Tuning a nanobody against a Pirellulimonas nuda helix-turn-helix domain protein

A lysine near the end of a helix is the most distinctive residue of this site, offering a positive charge, a long aliphatic stem and accessible backbone. It belongs to a helical surface on the target, a helix-turn-helix domain protein from Pirellulimonas nuda.

Target sequence: MTVQPFTAMATALEELIAELRGVAERSRASLLDADDFAIELRCSTREIRRMDQAGLVPRPLRLGSKVRWRRDEVENWLRAGAPARPEWETLTAQKYGRPGGRP

Starting nanobody: QVQLVESGGGLVQAGGSLRLSCAASGFTFNIQSMGWYRQAPGKEREFVAAIALSIGSPYYADSVKGRFTISRDNAKNTVYLQMNSLKPEDTAVYYCAVLGEDPYDPSALRYYWGQGTQVTVSS

Predicted complex (target, then binder):
């Protein structure tokens, strides 16, 4: 019976480690939602949505009902000085443009 | 050895015209766009115009739309900025810029800058 408490503890530690790895993997995801993007800019999620509506951030990908930004695009956009969407889309049409689907 | 060489700046009276040129050479990696930025004394560098190299579509800052025209000559790897109806507020150093890949990390984009050419518009 004394061995059972140690086995349960080892299992709990393994589950905690798996949870921590999951958190680390999410922090390095290749796609950002609005909460992730807000973290990158150190602003509120509401501000991300406002900027998206105003065309002040890169155009998101629409995956069904989900709105996502590519991490590499956000990083490049920041390096370029965070230009407004129309300027950014002209600058990067080759790399980030979508055929026939420009709203 | 990446080089951007601007020319065509100078002094002009309000209402006049100038044509800037930028010759790009030494690029061995993918280029997204070429364009022009300007910086007046005491101000931040601001966007003027750019042209996407893939489809040749231009984009202009609102302050120059209708007065400035960007064009390119792919055979010479050169872009031009035709500036008409110049105003004193167009006075600035004009920089040619290329947005292209970092040669050591193709997923990263960076700017490459020319030395700048002075445009002065007098009243």

Every structure and outcome here comes from computation, with no experiment behind it. Residues are numbered sequentially along each chain, not by an antibody scheme.

In the starting model, binder Gln32 and Leu109 lie against that lysine, Lys95, while binder Ser33 and Leu99 cover target Leu91. Binder Tyr59 rests on target Pro86, Glu87 and Thr90, and the CDR3 backbone hydrogen bonds to target Asn76. Each mutant is built on and compared with the incumbent, the best design so far.

Mutant 1. The pair p.Leu53Thr and p.Arg110Tyr is predicted to improve binding. Neither original residue has a steady contact with the target. Thr53 in CDR2 only grazes target Gln94, but Tyr110 in CDR3 packs against target Arg79. Replacing a positive side chain with an aromatic ring beside an arginine plausibly trades repulsion for packing, although the two substitutions are not tested separately. Elsewhere, binder Glu101 gains a salt bridge to target Lys95, and binder Pro106 and Leu109 gain backbone hydrogen bonds to target Lys95 and Arg79, respectively. This becomes the incumbent.

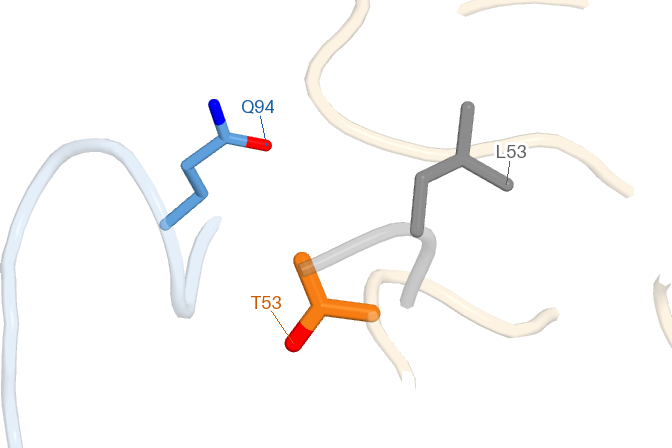
The p.Leu53Thr substitution beside target Gln94, with the old side chain in gray, the new one in orange and the target in blue. These views use one predicted model apiece and draw its polar contacts as dashes; the text counts only contacts that most of the models share.

Mutant 2. Combining p.Ala108Val with p.Tyr111Arg is computed to be favorable. In CDR3, Ala108 only brushes target Asn76 and Arg79, whereas the larger valine settles against Arg79. Binder Tyr111 rests on target Ala80, and the arginine replacing it hydrogen bonds to that residue's backbone. Framework Tyr37 also comes to lie against target Glu87. A flexible, positive side chain may suit the neighborhood of this glutamate better than a ring does. Both substitutions are carried forward.

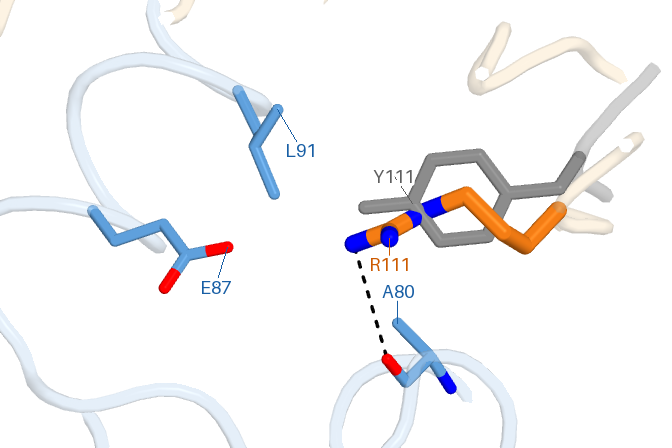
The p.Tyr111Arg substitution with target Ala80, Glu87 and Leu91.

Mutant 3. With p.Ile51Thr and p.Glu101Gln, the design comes out far behind in the prediction. It cannot be placed reliably on the target, so only the old contacts offer clues. Ile51 in CDR2 hardly reaches target Thr90, while Glu101 in CDR3 forms the salt bridge to target Lys95, which neutral glutamine cannot make. Losing that charge pair is a likely cause, though a polar residue at 51 could also unsettle the nanobody's own packing. The incumbent stays.

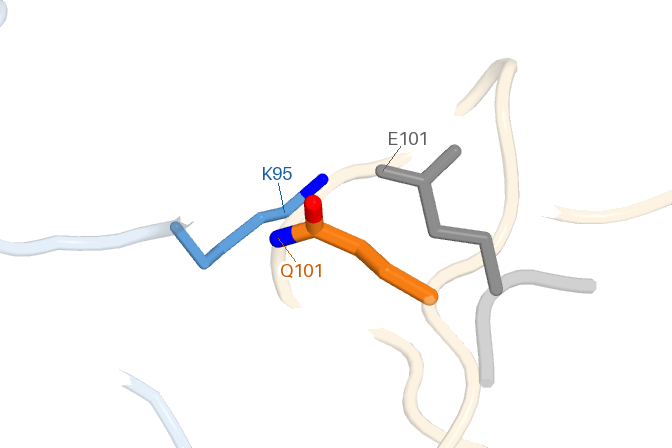
The p.Glu101Gln substitution near target Lys95, laid onto the incumbent's pose.

Mutant 4. After p.Ile55Leu and p.Ser107Asn, predicted affinity is about the same. In CDR2, Ile55 packs against target Ala93, which leucine only skims, and neighboring Ser54 exchanges a hydrogen bond to target Gln94 for packing. Binder position 107 keeps its hydrogen bond to target Asn76. That bond uses the binder's backbone, which probably explains why the side chain can vary. Neither substitution is kept.

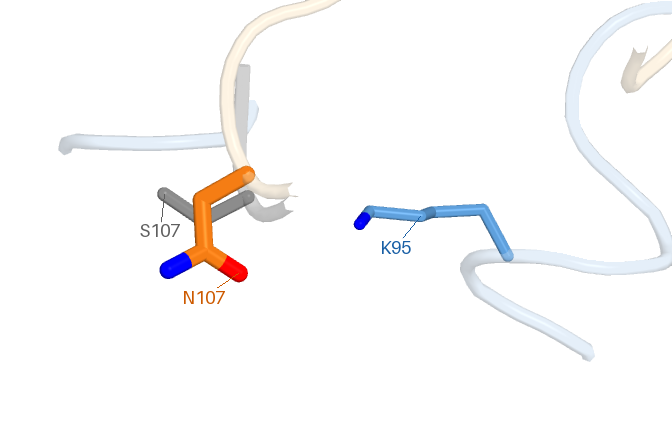
The p.Ser107Asn substitution with target Lys95.

Mutant 5. The predicted effect of p.Asn30Ile with p.Val108Asp is strongly negative. No dependable binding arrangement emerges. In the incumbent, Asn30 of CDR1 has no stable target contact and Val108 lies against target Arg79. Aspartate might look like a good partner for arginine, but it removes nonpolar surface and is costly to strip of water. Isoleucine could equally be disturbing CDR1, so the cause is unresolved. The pair is dropped.

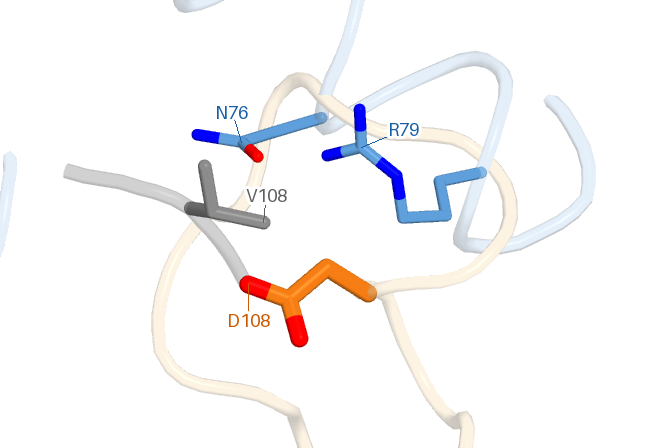
The p.Val108Asp substitution near target Asn76 and Arg79, laid onto the incumbent's pose.

Mutant 6. Together, p.Phe29Gly, p.Ser54Arg and p.Pro106Ser come out ahead in the prediction. Binder position 29 has no steady target contact before or after, and position 106 retains its backbone hydrogen bond to target Lys95. The visible change is in CDR2: Arg54 keeps the backbone bond to target Gln94 and replaces serine's side-chain bond with packing, while Thr53 now bonds to Gln94 through both backbone and side chain. A closer fit around this glutamine is a reasonable explanation, though no single substitution can claim it. All three enter the incumbent.

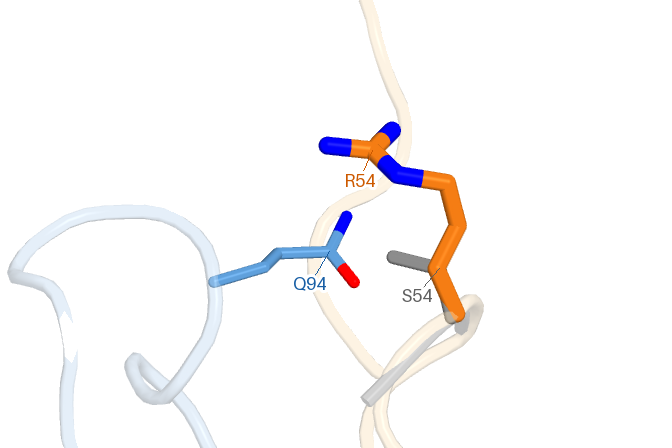
The p.Ser54Arg substitution beside target Gln94.

Mutant 7. Introducing p.Pro58Tyr and p.Tyr104Ser leaves the prediction essentially unchanged. Pro58 in CDR2 has no steady target contact, and tyrosine merely grazes target Thr90, Gly100 and Gly101. Position 104 in CDR3 engages the target in neither form. Binder Gln32 and Ile55 gain backbone hydrogen bonds to target Gln94 while binder Thr53 loses its side-chain bond, which looks like an even exchange. The incumbent stands.

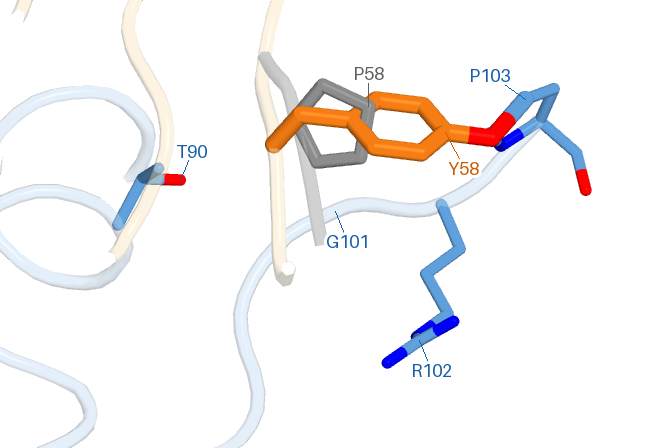
The p.Pro58Tyr substitution with target Thr90, Gly101, Arg102 and Pro103.

Mutant 8. The pair p.Ser33Thr and p.Ile55Phe is predicted to impair binding. Like serine, Thr33 in CDR1 touches target Leu91 and hydrogen bonds to its backbone. Binder Ile55, which by now packs against target Gln94, gives way to a ring that scarcely meets it. Although binder Gln32 gains a hydrogen bond to Gln94, binder Phe47 and Tyr59 both lose their packing on target Glu87, and Tyr59 also leaves target Pro86. Added bulk at either position may tilt the nanobody away from that end of the helix. Both are discarded.

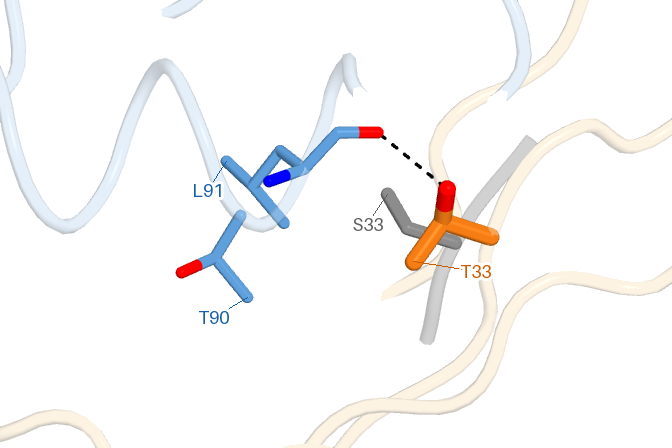
The p.Ser33Thr substitution with target Thr90 and Leu91.

Mutant 9. Predicted affinity is lower with p.Val108Leu and p.Arg111Tyr. In the current incumbent, Val108 only brushes target Asn76 and Arg79, and leucine does likewise. Binder Arg111 now sits loosely by target Ala80, Glu87 and Leu91. Restoring tyrosine recovers packing on Ala80, but framework Tyr37 loses its packing on target Glu87. This mirrors mutant 2 and suggests that a ring at 111 has an indirect cost. The incumbent is retained.

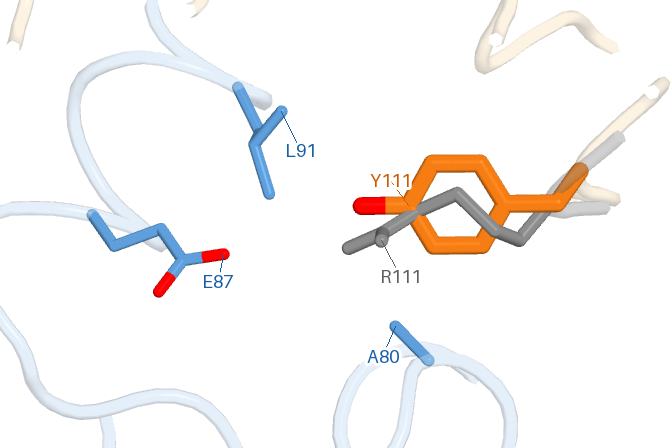
The p.Arg111Tyr substitution with target Ala80, Glu87 and Leu91.

Mutant 10. Making p.Tyr59Arg and p.Leu99Val is computed to be highly unfavorable. Arg59 in CDR2 still meets target Pro86 and Thr90 but loses tyrosine's contact with Glu87, despite the complementary charge. Val99 in CDR3 still touches target Leu91, though with a shorter side chain. Backbone hydrogen bonds also vanish between binder Thr53 and target Gln94 and between binder Leu109 and target Arg79. Reshaping these packing residues may shift both loops. Neither substitution survives.

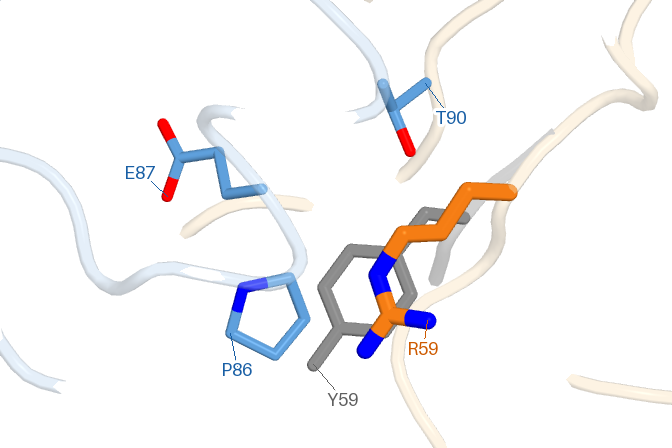
The p.Tyr59Arg substitution with target Pro86, Glu87 and Thr90.

Mutant 11. For p.Leu109Ile with p.Arg111His, predicted affinity is much lower. Ile109 preserves leucine's packing against target Asn76 and Lys95 and its backbone bond to Asn76, but not the one to Arg79. Branching close to the backbone may constrain CDR3. His111 lightly touches target Ala80 and Leu91 and no longer reaches Glu87. Packing is also lost between binder Tyr37 and target Glu87 and between binder Ile55 and target Gln94. The incumbent holds.

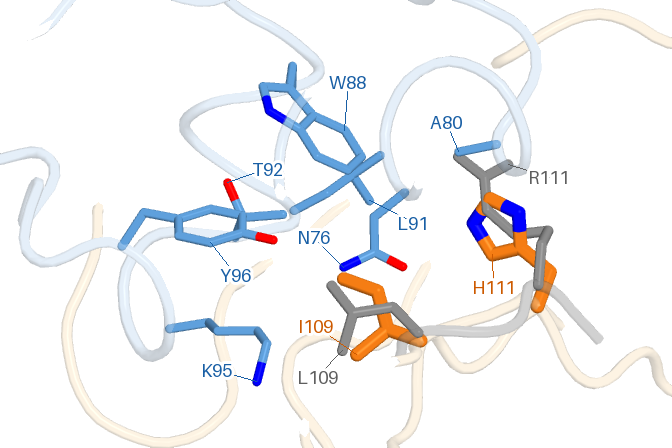
The p.Leu109Ile and p.Arg111His substitutions among target residues including Asn76, Ala80, Leu91 and Lys95.

Mutant 12. The design carrying p.Val108Gln and p.Arg111Trp falls far behind in the prediction. Locally it looks richer than the incumbent's light contacts: Gln108 lies against target Arg79, and Trp111 covers target Ala80 and Leu91 while hydrogen bonding to the Ala80 backbone. Binder Tyr37 again loses its packing on target Glu87, but the contacts do not readily explain so large a drop. The mutant is set aside.

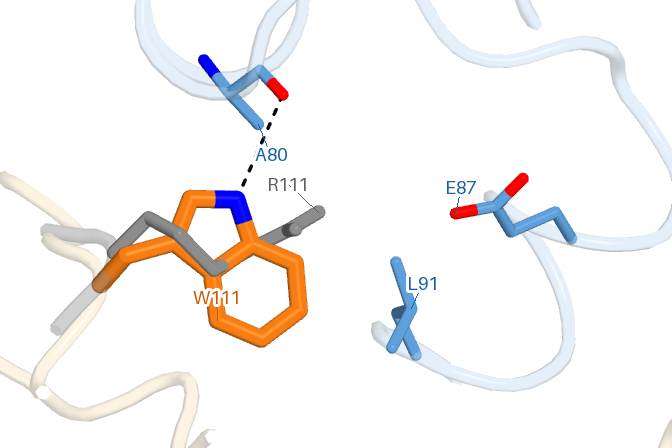
The p.Arg111Trp substitution with target Ala80, Glu87 and Leu91.

Mutant 13. The predicted effect of p.Pro58Tyr, p.Pro103Asp and p.Tyr104Ser is neutral. Binder positions 103 and 104 lack steady target contacts before and after, and the new Tyr58 only skims target Thr90, Gly100, Arg102 and Pro103. As in mutant 7, binder Gln32 and Ile55 gain backbone bonds to target Gln94. This stretch of CDR3 seems to tolerate even an added charge. Nothing is carried forward.

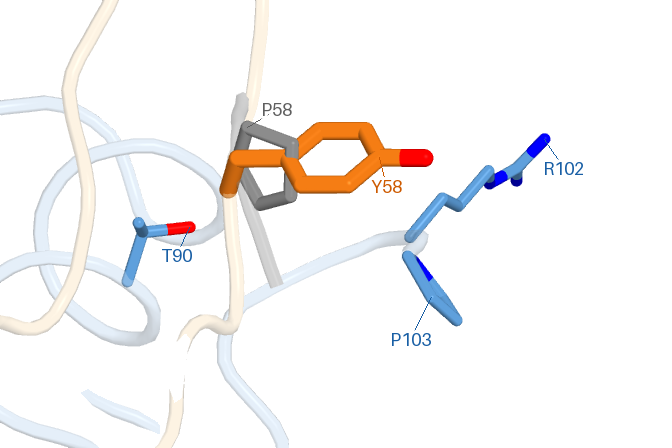
The p.Pro58Tyr substitution with target Thr90, Arg102 and Pro103.

Mutant 14. The trio p.Ser107Asp, p.Leu109Phe and p.Tyr110Leu is computed to be unfavorable. Asp107 keeps the backbone bond to target Asn76 and adds a salt bridge to Lys95. Phe109 extends its packing to target Thr92 but loses the backbone bond to Arg79. Leu110 gives up tyrosine's contact with that arginine, although binder Val108 moves against it. Meanwhile, binder Gln32 lets go of target Lys95, and binder Thr53 loses its side-chain bond to target Gln94. The new contacts apparently fail to repay these losses, and the incumbent remains.

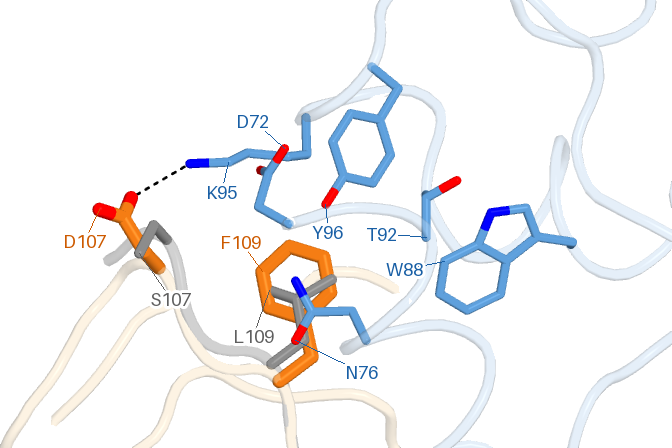
The p.Leu109Phe and p.Ser107Asp substitutions among target residues including Asn76, Thr92 and Lys95.

Mutant 15. With p.Ile55Met and p.Arg111Lys, the design comes out level in the prediction. Met55 keeps isoleucine's contact with target Gln94 and adds Ala93. Where arginine sits loosely, Lys111 packs against target Ala80 and forms a salt bridge with Glu87. Binder Tyr37 keeps its packing, consistent with either flexible, positive residue fitting at 111. With no clear gain, the incumbent is kept.

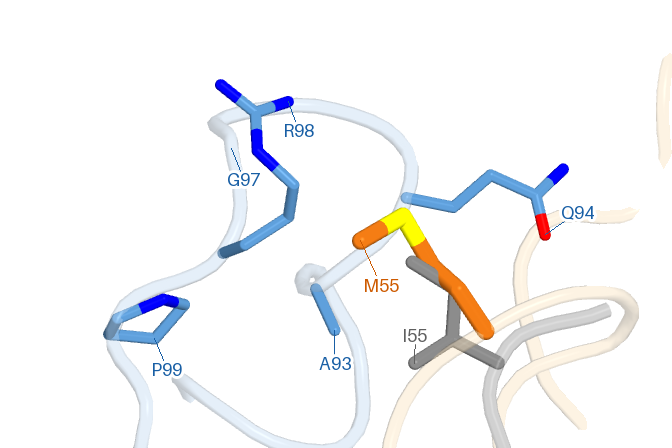
The p.Ile55Met substitution with target Ala93, Gln94, Gly97, Arg98 and Pro99.

Mutant 16. Pairing p.Ser33Tyr with p.Leu99Ala is predicted to impair binding severely. The modelled complex is too uncertain to read contacts from. In the incumbent, both original residues touch target Leu91, and Ser33 also bonds to its backbone. Tyrosine probably crowds this spot while alanine removes hydrophobic cover, and enlarging one side chain need not compensate for shrinking another. Both are rejected.

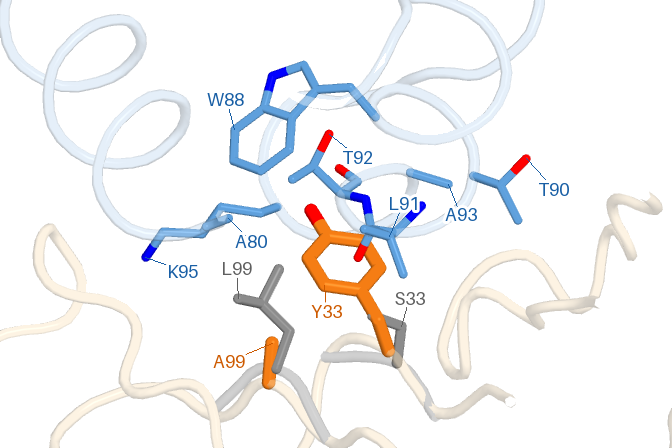
The p.Ser33Tyr and p.Leu99Ala substitutions, laid onto the incumbent's pose, with target residues including Trp88, Thr90, Leu91 and Lys95.

Mutant 17. The predicted effect of p.Gln32Tyr and p.Arg111Phe is negative. Tyr32 in CDR1 lies against target Gln94 and Lys95 but lacks glutamine's hydrogen bond to the Lys95 backbone. That lysine also loses its salt bridge with binder Glu101 and its bond to the backbone of binder Ser106. Phe111 packs more closely than arginine on target Ala80 and Leu91, and binder Val108 settles on target Arg79, yet binder Tyr37 again slips off target Glu87. Either substitution could be responsible, and neither is kept.

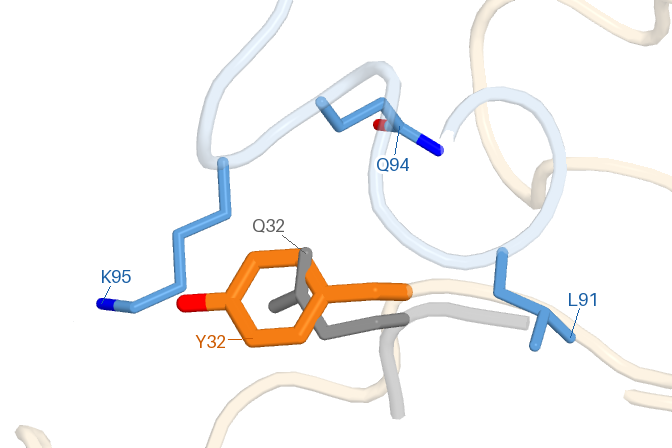
The p.Gln32Tyr substitution with target Leu91, Gln94 and Lys95.

Mutant 18. Predicted affinity hardly moves with p.Ser57Pro and p.Val108Ile. Before and after, position 57 in CDR2 only grazes target Thr90, and position 108 in CDR3 only brushes target Asn76 and Arg79. Such marginal contacts presumably leave room for these replacements. The incumbent is unchanged.

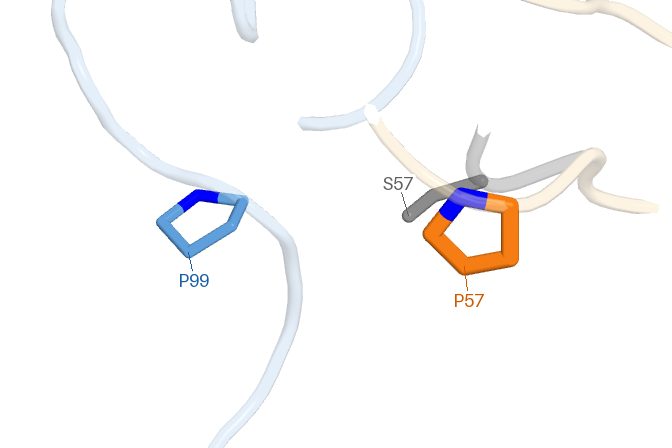
The p.Ser57Pro substitution with target Pro99.

The best design overall is mutant 6, which carries p.Phe29Gly, p.Leu53Thr, p.Ser54Arg, p.Pro106Ser, p.Ala108Val, p.Arg110Tyr and p.Tyr111Arg. It comes out far ahead of the starting nanobody in the prediction, and its interface is modelled with confidence.

Final sequence: QVQLVESGGGLVQAGGSLRLSCAASGFTGNIQSMGWYRQAPGKEREFVAAIATRIGSPYYADSVKGRFTISRDNAKNTVYLQMNSLKPEDTAVYYCAVLGEDPYDSSVLYRYWGQGTQVTVSS

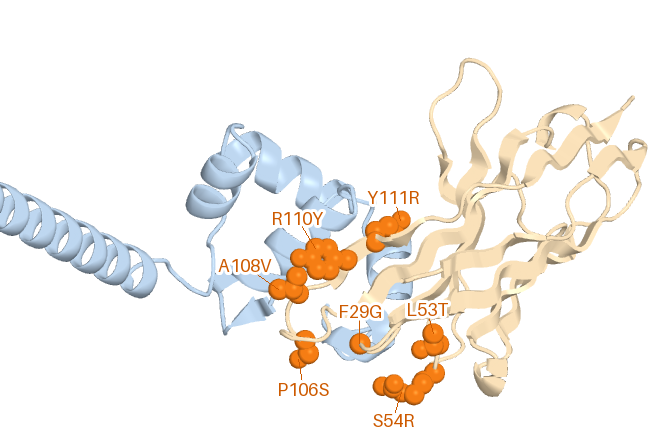
The final complex, with the target in pale blue, the binder in pale orange and the side chains that differ from the start as orange spheres.

So what does this target want? The predictions favor a binder that surrounds target Lys95 with an acid at 101, a hydrogen-bonding glutamine at 32 and a leucine at 109. They favor a small serine at 33 and a full-sized leucine at 99 against target Leu91, with binder aromatics Tyr37, Phe47 and Tyr59 gathered around target Glu87. Binder Thr53, Arg54 and Ile55 enclose target Gln94, while the CDR3 backbone bonds to target Asn76 and Arg79, with a tyrosine at 110 resting on the arginine. Because substitutions come in groups, these individual preferences remain inferences.

At binder position 111, the predictions favor arginine or lysine. Every mutant that introduces a ring there falls behind and loses the packing of binder Tyr37 on target Glu87. Binder positions 57, 58, 103 and 104 tolerate the replacements tried, and valine or isoleucine serves at 108. The changes to avoid are those that neutralize binder Glu101, enlarge Ser33, shorten Leu99, or reshape Tyr59 or Leu109. An extra local contact is no sign of higher predicted affinity when established contacts elsewhere are lost with it.